Antibody mutations against ribosomal protein eL30

The target is large ribosomal subunit protein eL30 from Pentapetalae.

Target sequence: MVAAKKTKKTHESINSRLALVMKSGKFTLGYKTVLESLRSNKGKLIIIANNCPPLRKSEIEYYAMLAKVGVHHYNGNNVDLGTACGKYFRVCCLSIIDAGDSDIIKSIPGDH

Starting Fv, with heavy (HC) and light (LC) chains each numbered sequentially: VH: QVQLQQSGPRLVRPSQTLSLTCAISGDSISSTYTIWSWIRQSPSRGLEWLGRTFYHYHRFNDYAVSVKSRITVNPDTSRNQFTLQLNSVTPEDTALYYCARTSFTKGKFKHAFDYWGQGTLVTVSS VL: QSALTQPASVSGSPGQSITISCTGTSSDDGYKFEFSWYQQHPDKAPKVLLYEVNKRPSGVSSRFSGSKSGNTASLTISGLQAEDQADYHCSSLVNFVGWVFGGGTKLTVL

The two are predicted to dock like this:
Amino acid sequence: MVAAKKTKKTHESINSRLALVMKSGKFTLGYKTVLESLRSNKGKLIIIANNCPPLRKSEIEYYAMLAKVGVHHYNGNNVDLGTACGKYFRVCCLSIIDAGDSDIIKSIPGDH
Amino acid sequence: QVQLQQSGPRLVRPSQTLSLTCAISGDSISSTYTIWSWIRQSPSRGLEWLGRTFYHYHRFNDYAVSVKSRITVNPDTSRNQFTLQLNSVTPEDTALYYCARTSFTKGKFKHAFDYWGQGTLVTVSS
Amino acid sequence: QSALTQPASVSGSPGQSITISCTGTSSDDGYKFEFSWYQQHPDKAPKVLLYEVNKRPSGVSSRFSGSKSGNTASLTISGLQAEDQADYHCSSLVNFVGWVFGGGTKLTVL
């Protein structure tokens, strides 16, 4: 087997940043706990899958705007987002409470 | 020019329902990115936010914890107005009632009531 | 009972600068205190002076300025004028539950 040395791009993907949050940070997954994180002012960034039901998406966007919390619309469905979080179940939305070692909050457009 | 015109009775008896109307001109109750609130003012409590109605693809209402068991805010899109209903009033609900608007830019919420109704003094007494 | 504490009254002479404070109770989660300020003359509805701590809407004099340190916001009125005699209210959005107002400050111009 020939191992090819490959030059990876130095730019970290959103999935990598999410994985680091899952490892070193604090978060919550799912519609009800996302709303609770906004209600209690704990959420710092909200991520929504592209197939989140419209009513839930609208509600999360509304409460995030009230709380002045950024919302990122993930380029993938709830299966893709669940996989990015290292889960075997679908994730329609999530809230990052503490990014830990990740720079995801600084790196993701939609804040400000 | 946005204007908010209030109407409703000024005297309500204890245990009855207080009902006030806020008619909107120069804007729409269904405008996206606007929030329509009721606020009251009394000497003992100062200004007190009561609740709001908001449209973002669906209608949402939020109410202050202190009154949420008794309050309803109802939009009326055909008349471009919204109402306050406060059930089971007591003399402590005597106050000057205002309706007010908040607007925000997409992605940033302004924390200010930029247009206010003229105020309606409601007295609750037996 | 208000979660924002303001002095009950302040006074100043024409031409002076005065400052009105507005202090929130401590929050376990460090809520972002986005303070706004309202001026209210007798028998009139409140009028917004400042939002987002220090931003003035169009038509509000630059004599009104705002600042924040921790949980305390300050409204400063420079070059005090007789028409500044009014009640002043601070407000903040606490969580997304709703707005909270201070108890109000009566400004007397001597």
């Amino acid at each position: 087997m020939v191992a090819a040395k490959k030059t990876k791009k130095t730019h970290e993907s959103i999935n990598s940043r999410l994985a680091l949050v899952m490892k070193s940070g604090k978060f919550t997954l799912g519609y009800k706990t996302v709303l609770e994180s906004l209600r209690s002012n704990k959420g710092k960034l909200i991520i929504i899958a592209n197939n989140c039901p419209p009513l839930r998406k609208s509600e999360i966007e509304y409460y995030a705007m009230l709380a002045k919390v950024g919302v990122h619309h993930y380029n993938g469905n709830n299966v893709d987002l669940g996989t990015a979080c290292g889960k075997y179940f679908r994730v329609c939305c999530l809230s990052i409470i503490d990014a830990g070692d990740s720079d995801i909050i600084k790196s993701i457009p939609g804040d400000h | 020019q946005v204007q908010l015109q209030q109407s409703g009775p000024r005297l309500v008896r204890p245990s009855q329902t207080l009902s006030l109307t806020c008619a909107i001109s120069g804007d729409s109750i269904s405008s996206t990115y606007t929030i329509w609130s009721w606020i009251r003012q009394s000497p003992s409590r100062g200004l007190e936010w009561l609740g709001r109605t908001f449209y973002h693809y669906h209608r949402f209402n939020d109410y202050a914890v202190s009154v949420k068991s008794r309050i309803t805010v109802n939009p009326d899109t055909s008349r471009n107005q919204f109402t306050l209903q406060l059930n089971s009033v007591t003399p402590e609900d005597t106050a000057l009632y205002y309706c007010a608007r908040t607007s925000f830019t997409k992605g940033k919420f302004k924390h200010a009531f930029d247009y206010w109704g003229q105020g309606t003094l409601v007295t609750v007494s037996s | 009972q208000s979660a924002l504490t303001q002095p009950a009254s302040v006074s100043g002479s024409p031409g002076q600068s005065i400052t009105i404070s507005c202090t929130g109770t401590s929050s376990d989660d460090g809520y972002k205190f986005e303070f706004s300020w309202y001026q209210q003359h007798p028998d009139k509805a409140p009028k917004v002076l400042l939002y987002e701590v220090n931003k003035r809407p169009s038509g509000v004099s630059s004599r009104f300025s705002g600042s924040k340190s921790g949980n305390t916001a300050s409204l400063t009125i420079s070059g005090l004028q007789a028409e500044d005699q009014a009640d002043y209210h601070c407000s903040s959005l606490v969580n997304f539950v709703g707005w909270v107002f201070g108890g109000g400050t009566k400004l007397t111009v001597l």

Every structure and effect here is computed, and none is confirmed by experiment.

Problem: What do HC Y57K, HC H58R and LC N95I do together?

Solution: They are predicted to be beneficial and give the current lead. The starting design has no reliable placement on the target. Now, in CDR-H2, HC Lys57 forms a salt bridge with target Glu61 and HC Arg58 rests against target Leu55. In CDR-L3, LC Ile95 meets target Arg39, Tyr63, Leu66 and Ala67. Charge pairing and nonpolar packing may both help, but no single mutation can take the credit.

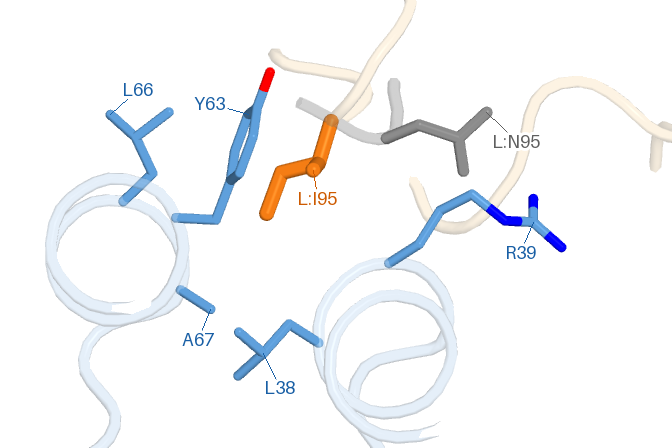
LC N95I by target Leu38, Arg39, Tyr63, Leu66 and Ala67, with the old binder overlaid on the new pose (old side chain gray, new orange, target blue). The close-ups each come from a single predicted structure, whose polar contacts are dashed; the discussion ignores those that don't recur across predictions.

Problem: Does removing a hydroxyl from CDR-H1 with HC Y33F matter?

Solution: The mutant scores below the current lead and is dropped. Neither ring touches the target steadily, so the cause may be indirect. HC His56 gains a hydrogen bond to target Glu61, but HC Lys57 nears the like-charged target Lys57, and LC Tyr31 leaves target Asn41.

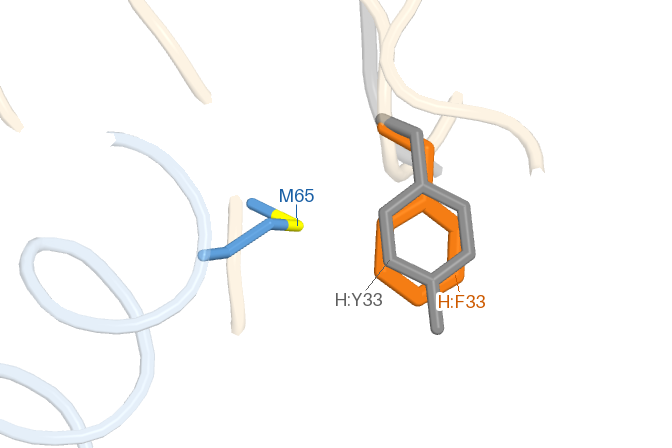
HC Y33F near target Met65.

Problem: What about a flexible side chain there, HC Y33M?

Solution: The predicted effect is strongly negative, and HC Tyr33 stays. The antibody loses its reliable placement. Contacts do not explain this, though the ring may support the loop's shape.

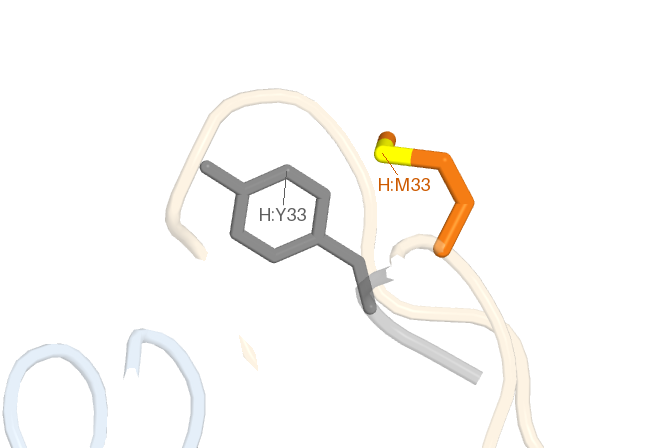
HC Y33M, with the old binder overlaid on the new pose and no target residue near enough to draw.

Problem: How does HC F109S in CDR-H3 fare?

Solution: It is predicted to destabilize the complex greatly and is discarded. HC Phe109 lies against target Met65 and Leu66, and its backbone hydrogen-bonds to target Lys68. With serine, no dependable binding mode emerges. A small polar group probably cannot cover this hydrophobic patch.

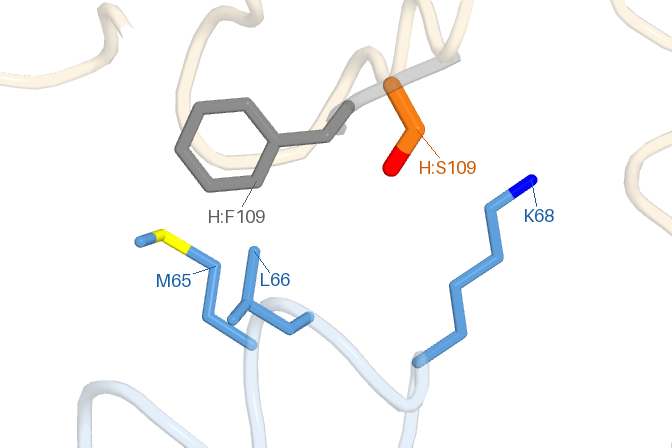
HC F109S with target Met65, Leu66 and Lys68.

Problem: What follows from removing a CDR-H2 ring with HC F54A?

Solution: This step scores above the current lead and replaces it. Alanine touches target Tyr62 as phenylalanine does, and HC His56 now reaches that tyrosine too, although LC Ile95 loses target Tyr63. The smaller residue may let the loop settle against the target helix.

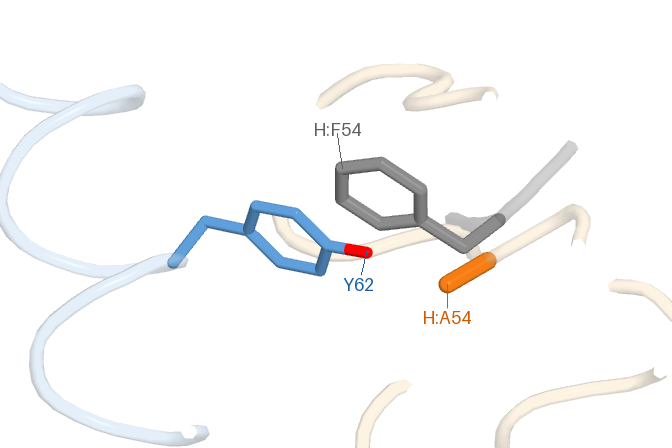
HC F54A beside target Tyr62.

Problem: What happens when HC R58S shortens a side chain in the same loop?

Solution: It is predicted to be deleterious, so arginine stays. HC Arg58 lies along target Leu55 and Ser58, hydrogen-bonding to the serine and to the leucine's backbone. Its replacement only grazes them, probably for lack of reach. HC Lys57 also loses packing against target Glu61, while HC His56 gains a hydrogen bond there.

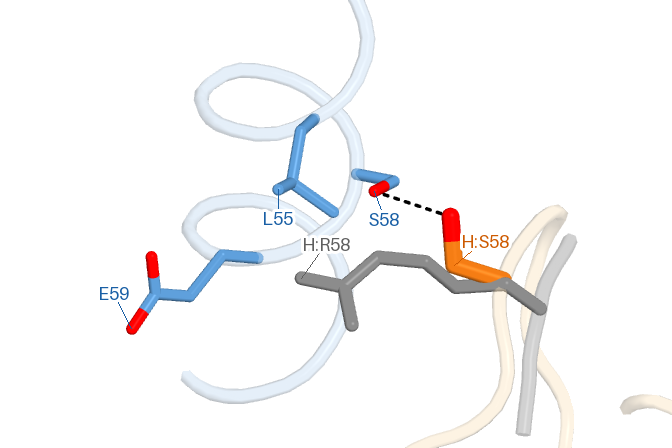
HC R58S with target Leu55, Ser58 and Glu59.

Problem: What does removing a CDR-L1 charge with LC D28N do?

Solution: It is predicted to be neutral, and the current lead stands. LC Asp28 forms a salt bridge with target Arg39, whereas asparagine makes no lasting contact. The bridge seems to contribute little, as is common where water competes for the charges.

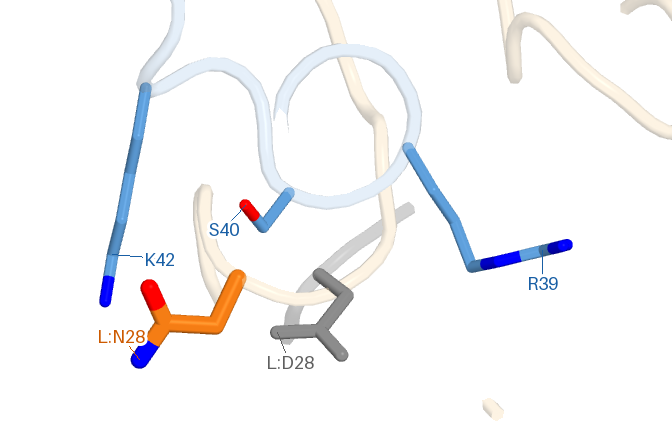
LC D28N near target Arg39, Ser40 and Lys42.

Problem: How does trading a CDR-H2 ring for a charge, HC F60R, turn out?

Solution: The predicted effect is negative, and phenylalanine is retained. HC Phe60 sits against target Ser58, Glu59 and Tyr62. Arginine hydrogen-bonds to the first, forms a salt bridge with the second, as HC Arg58 now does, and still touches the third. However, HC Ala54, Lys57 and Arg58 lose packing against target Tyr62, Glu61 and Leu55, respectively. The added polar bonds apparently cannot repay a looser fit.

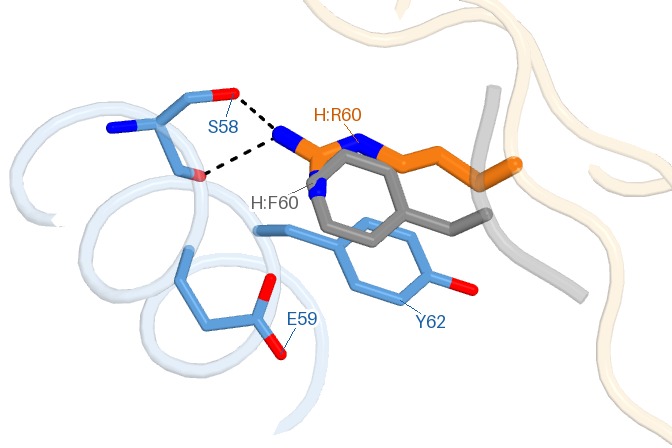
HC F60R with target Ser58, Glu59 and Tyr62.

Problem: Does adding a hydroxyl to CDR-H3 with HC F104Y change anything?

Solution: It scores about level with the current lead and is not kept. Tyrosine preserves the contact with target Met65 and adds target Leu66, while HC Tyr33 reaches target His112. Either aromatic ring seems to suit this spot.

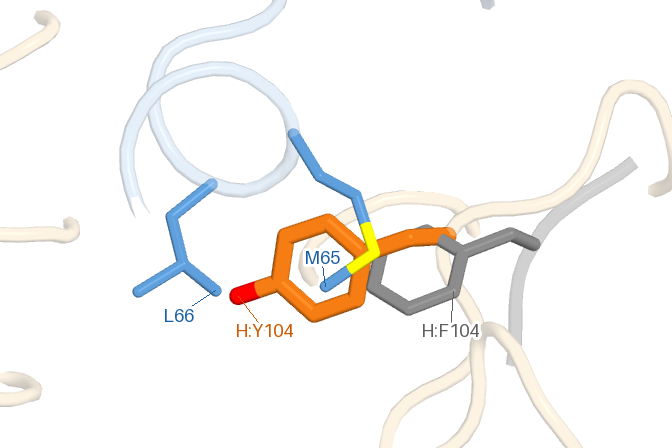
HC F104Y beside target Met65 and Leu66.

Problem: What is the effect of LC F96M in CDR-L3?

Solution: The predicted effect is negligible, so phenylalanine remains. Methionine keeps target Arg39 and Tyr63 and swaps target Leu38 for Leu35. LC Ile95 picks up target Leu38 and Arg39, but HC Arg52 loses its hydrogen bond to target Tyr62, and HC His56 and Lys57 lose packing against target Glu61. Gains and losses may cancel.

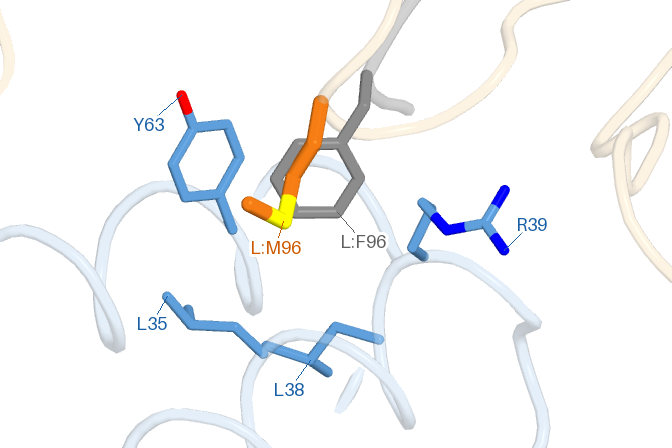
LC F96M among target Leu35, Leu38, Arg39 and Tyr63.

Problem: And trimming its neighbor with LC I95V?

Solution: This step is predicted to be neutral and is set aside. Valine holds target Leu66 and Ala67 as isoleucine does, and both it and HC Asp62 gain target Tyr63. HC His56 loses target Glu61. Either branched hydrophobic residue appears to fit.

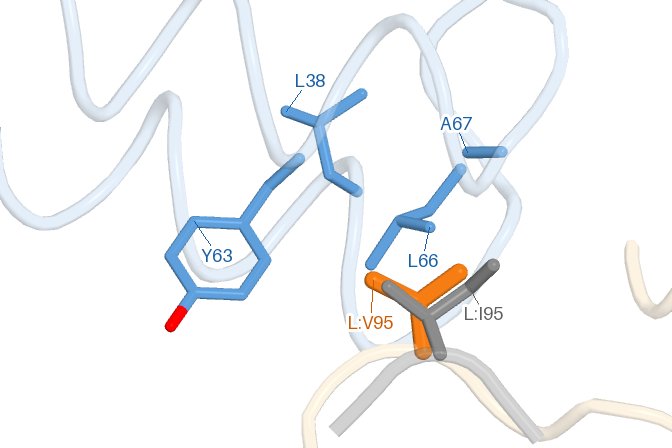
LC I95V with target Leu38, Tyr63, Leu66 and Ala67.

Problem: How does a longer, uncharged side chain in CDR-L1, LC D28Q, compare?

Solution: It scores much like the current lead, which stays. Glutamine gives up the salt bridge to target Arg39 and finds no steady partner, again suggesting that the pair is dispensable.

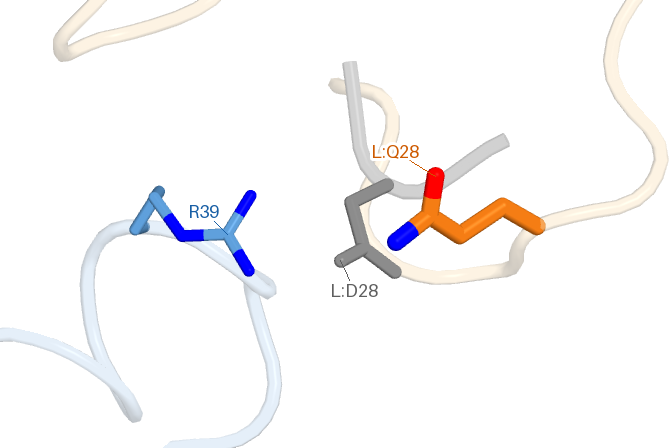
LC D28Q near target Arg39, with the old binder overlaid on the new pose.

Problem: What comes of placing an acid in CDR-H3 with HC H111D?

Solution: It is predicted to stabilize the complex and joins the current lead. Histidine touches target Lys68 and hydrogen-bonds to the backbone of target Leu66. Aspartate instead forms a salt bridge with that lysine, and HC Phe104 gains contact with the leucine. A negative charge probably suits this basic loop residue better.

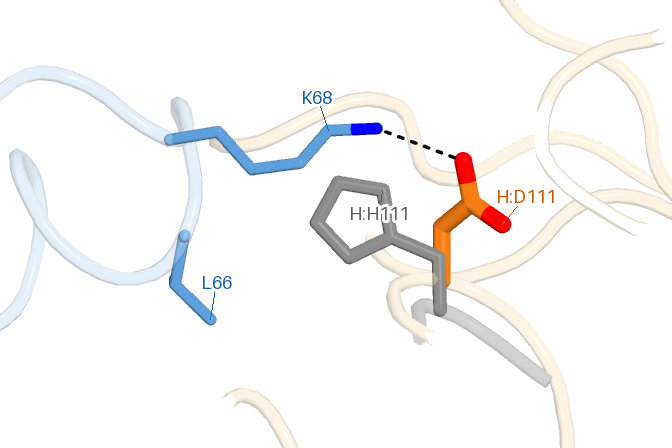
HC H111D with target Leu66 and Lys68.

Problem: What do HC Y33V, HC F104L and LC L93Y do in combination?

Solution: They score far below the current lead and are rejected. HC Tyr33 by now touches target Met65, a contact valine lacks. HC Phe104 covers target Met65, Leu66 and Lys68, but leucine reaches only the methionine. In CDR-L3, either residue at LC position 93 meets target Leu66. Lost aromatic packing is a plausible cause, though the three effects cannot be separated.

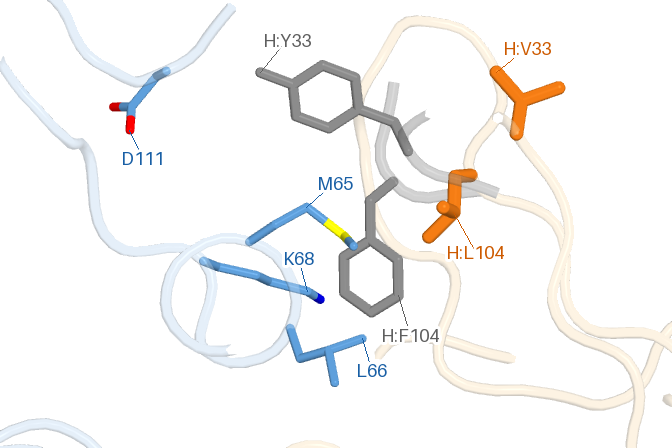
HC F104L and HC Y33V with target Met65, Leu66, Lys68 and Asp111.

The best design carries HC F54A, Y57K, H58R and H111D with LC N95I. It scores far above the start, and its interface is predicted with moderate confidence.

Final sequence: VH: QVQLQQSGPRLVRPSQTLSLTCAISGDSISSTYTIWSWIRQSPSRGLEWLGRTAYHKRRFNDYAVSVKSRITVNPDTSRNQFTLQLNSVTPEDTALYYCARTSFTKGKFKDAFDYWGQGTLVTVSS VL: QSALTQPASVSGSPGQSITISCTGTSSDDGYKFEFSWYQQHPDKAPKVLLYEVNKRPSGVSSRFSGSKSGNTASLTISGLQAEDQADYHCSSLVIFVGWVFGGGTKLTVL

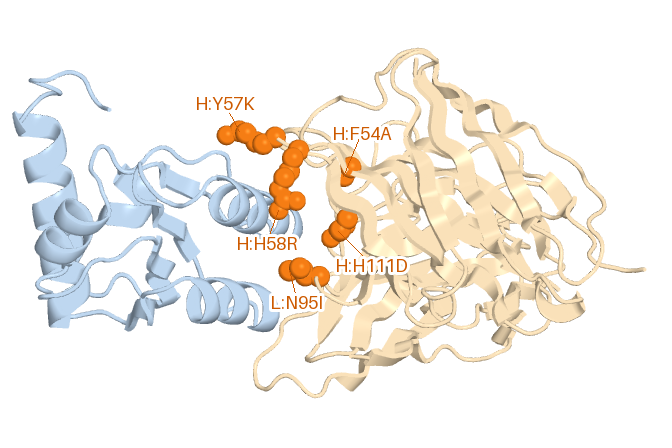
The final complex, with the target pale blue, the binder pale orange and side chains that differ from the start as orange spheres.

The predictions favor hydrophobic cover for the target helix from Tyr62 to Ala67: rings at HC positions 60, 104 and 109, a small residue at HC 54, and isoleucine or valine at LC 95. Around that patch, they favor a long hydrogen-bond donor at HC 58 for target Leu55 and Ser58, and an acid at HC 111 for target Lys68, which LC Glu34 and Glu52 also engage. HC Lys57 complements target Glu61, though it is never tested alone, while the salt bridge to target Arg39 appears optional. They disfavor replacing HC Tyr33, shrinking HC Arg58 or Phe109 to serine, and trading the ring of HC Phe60 for a positive charge.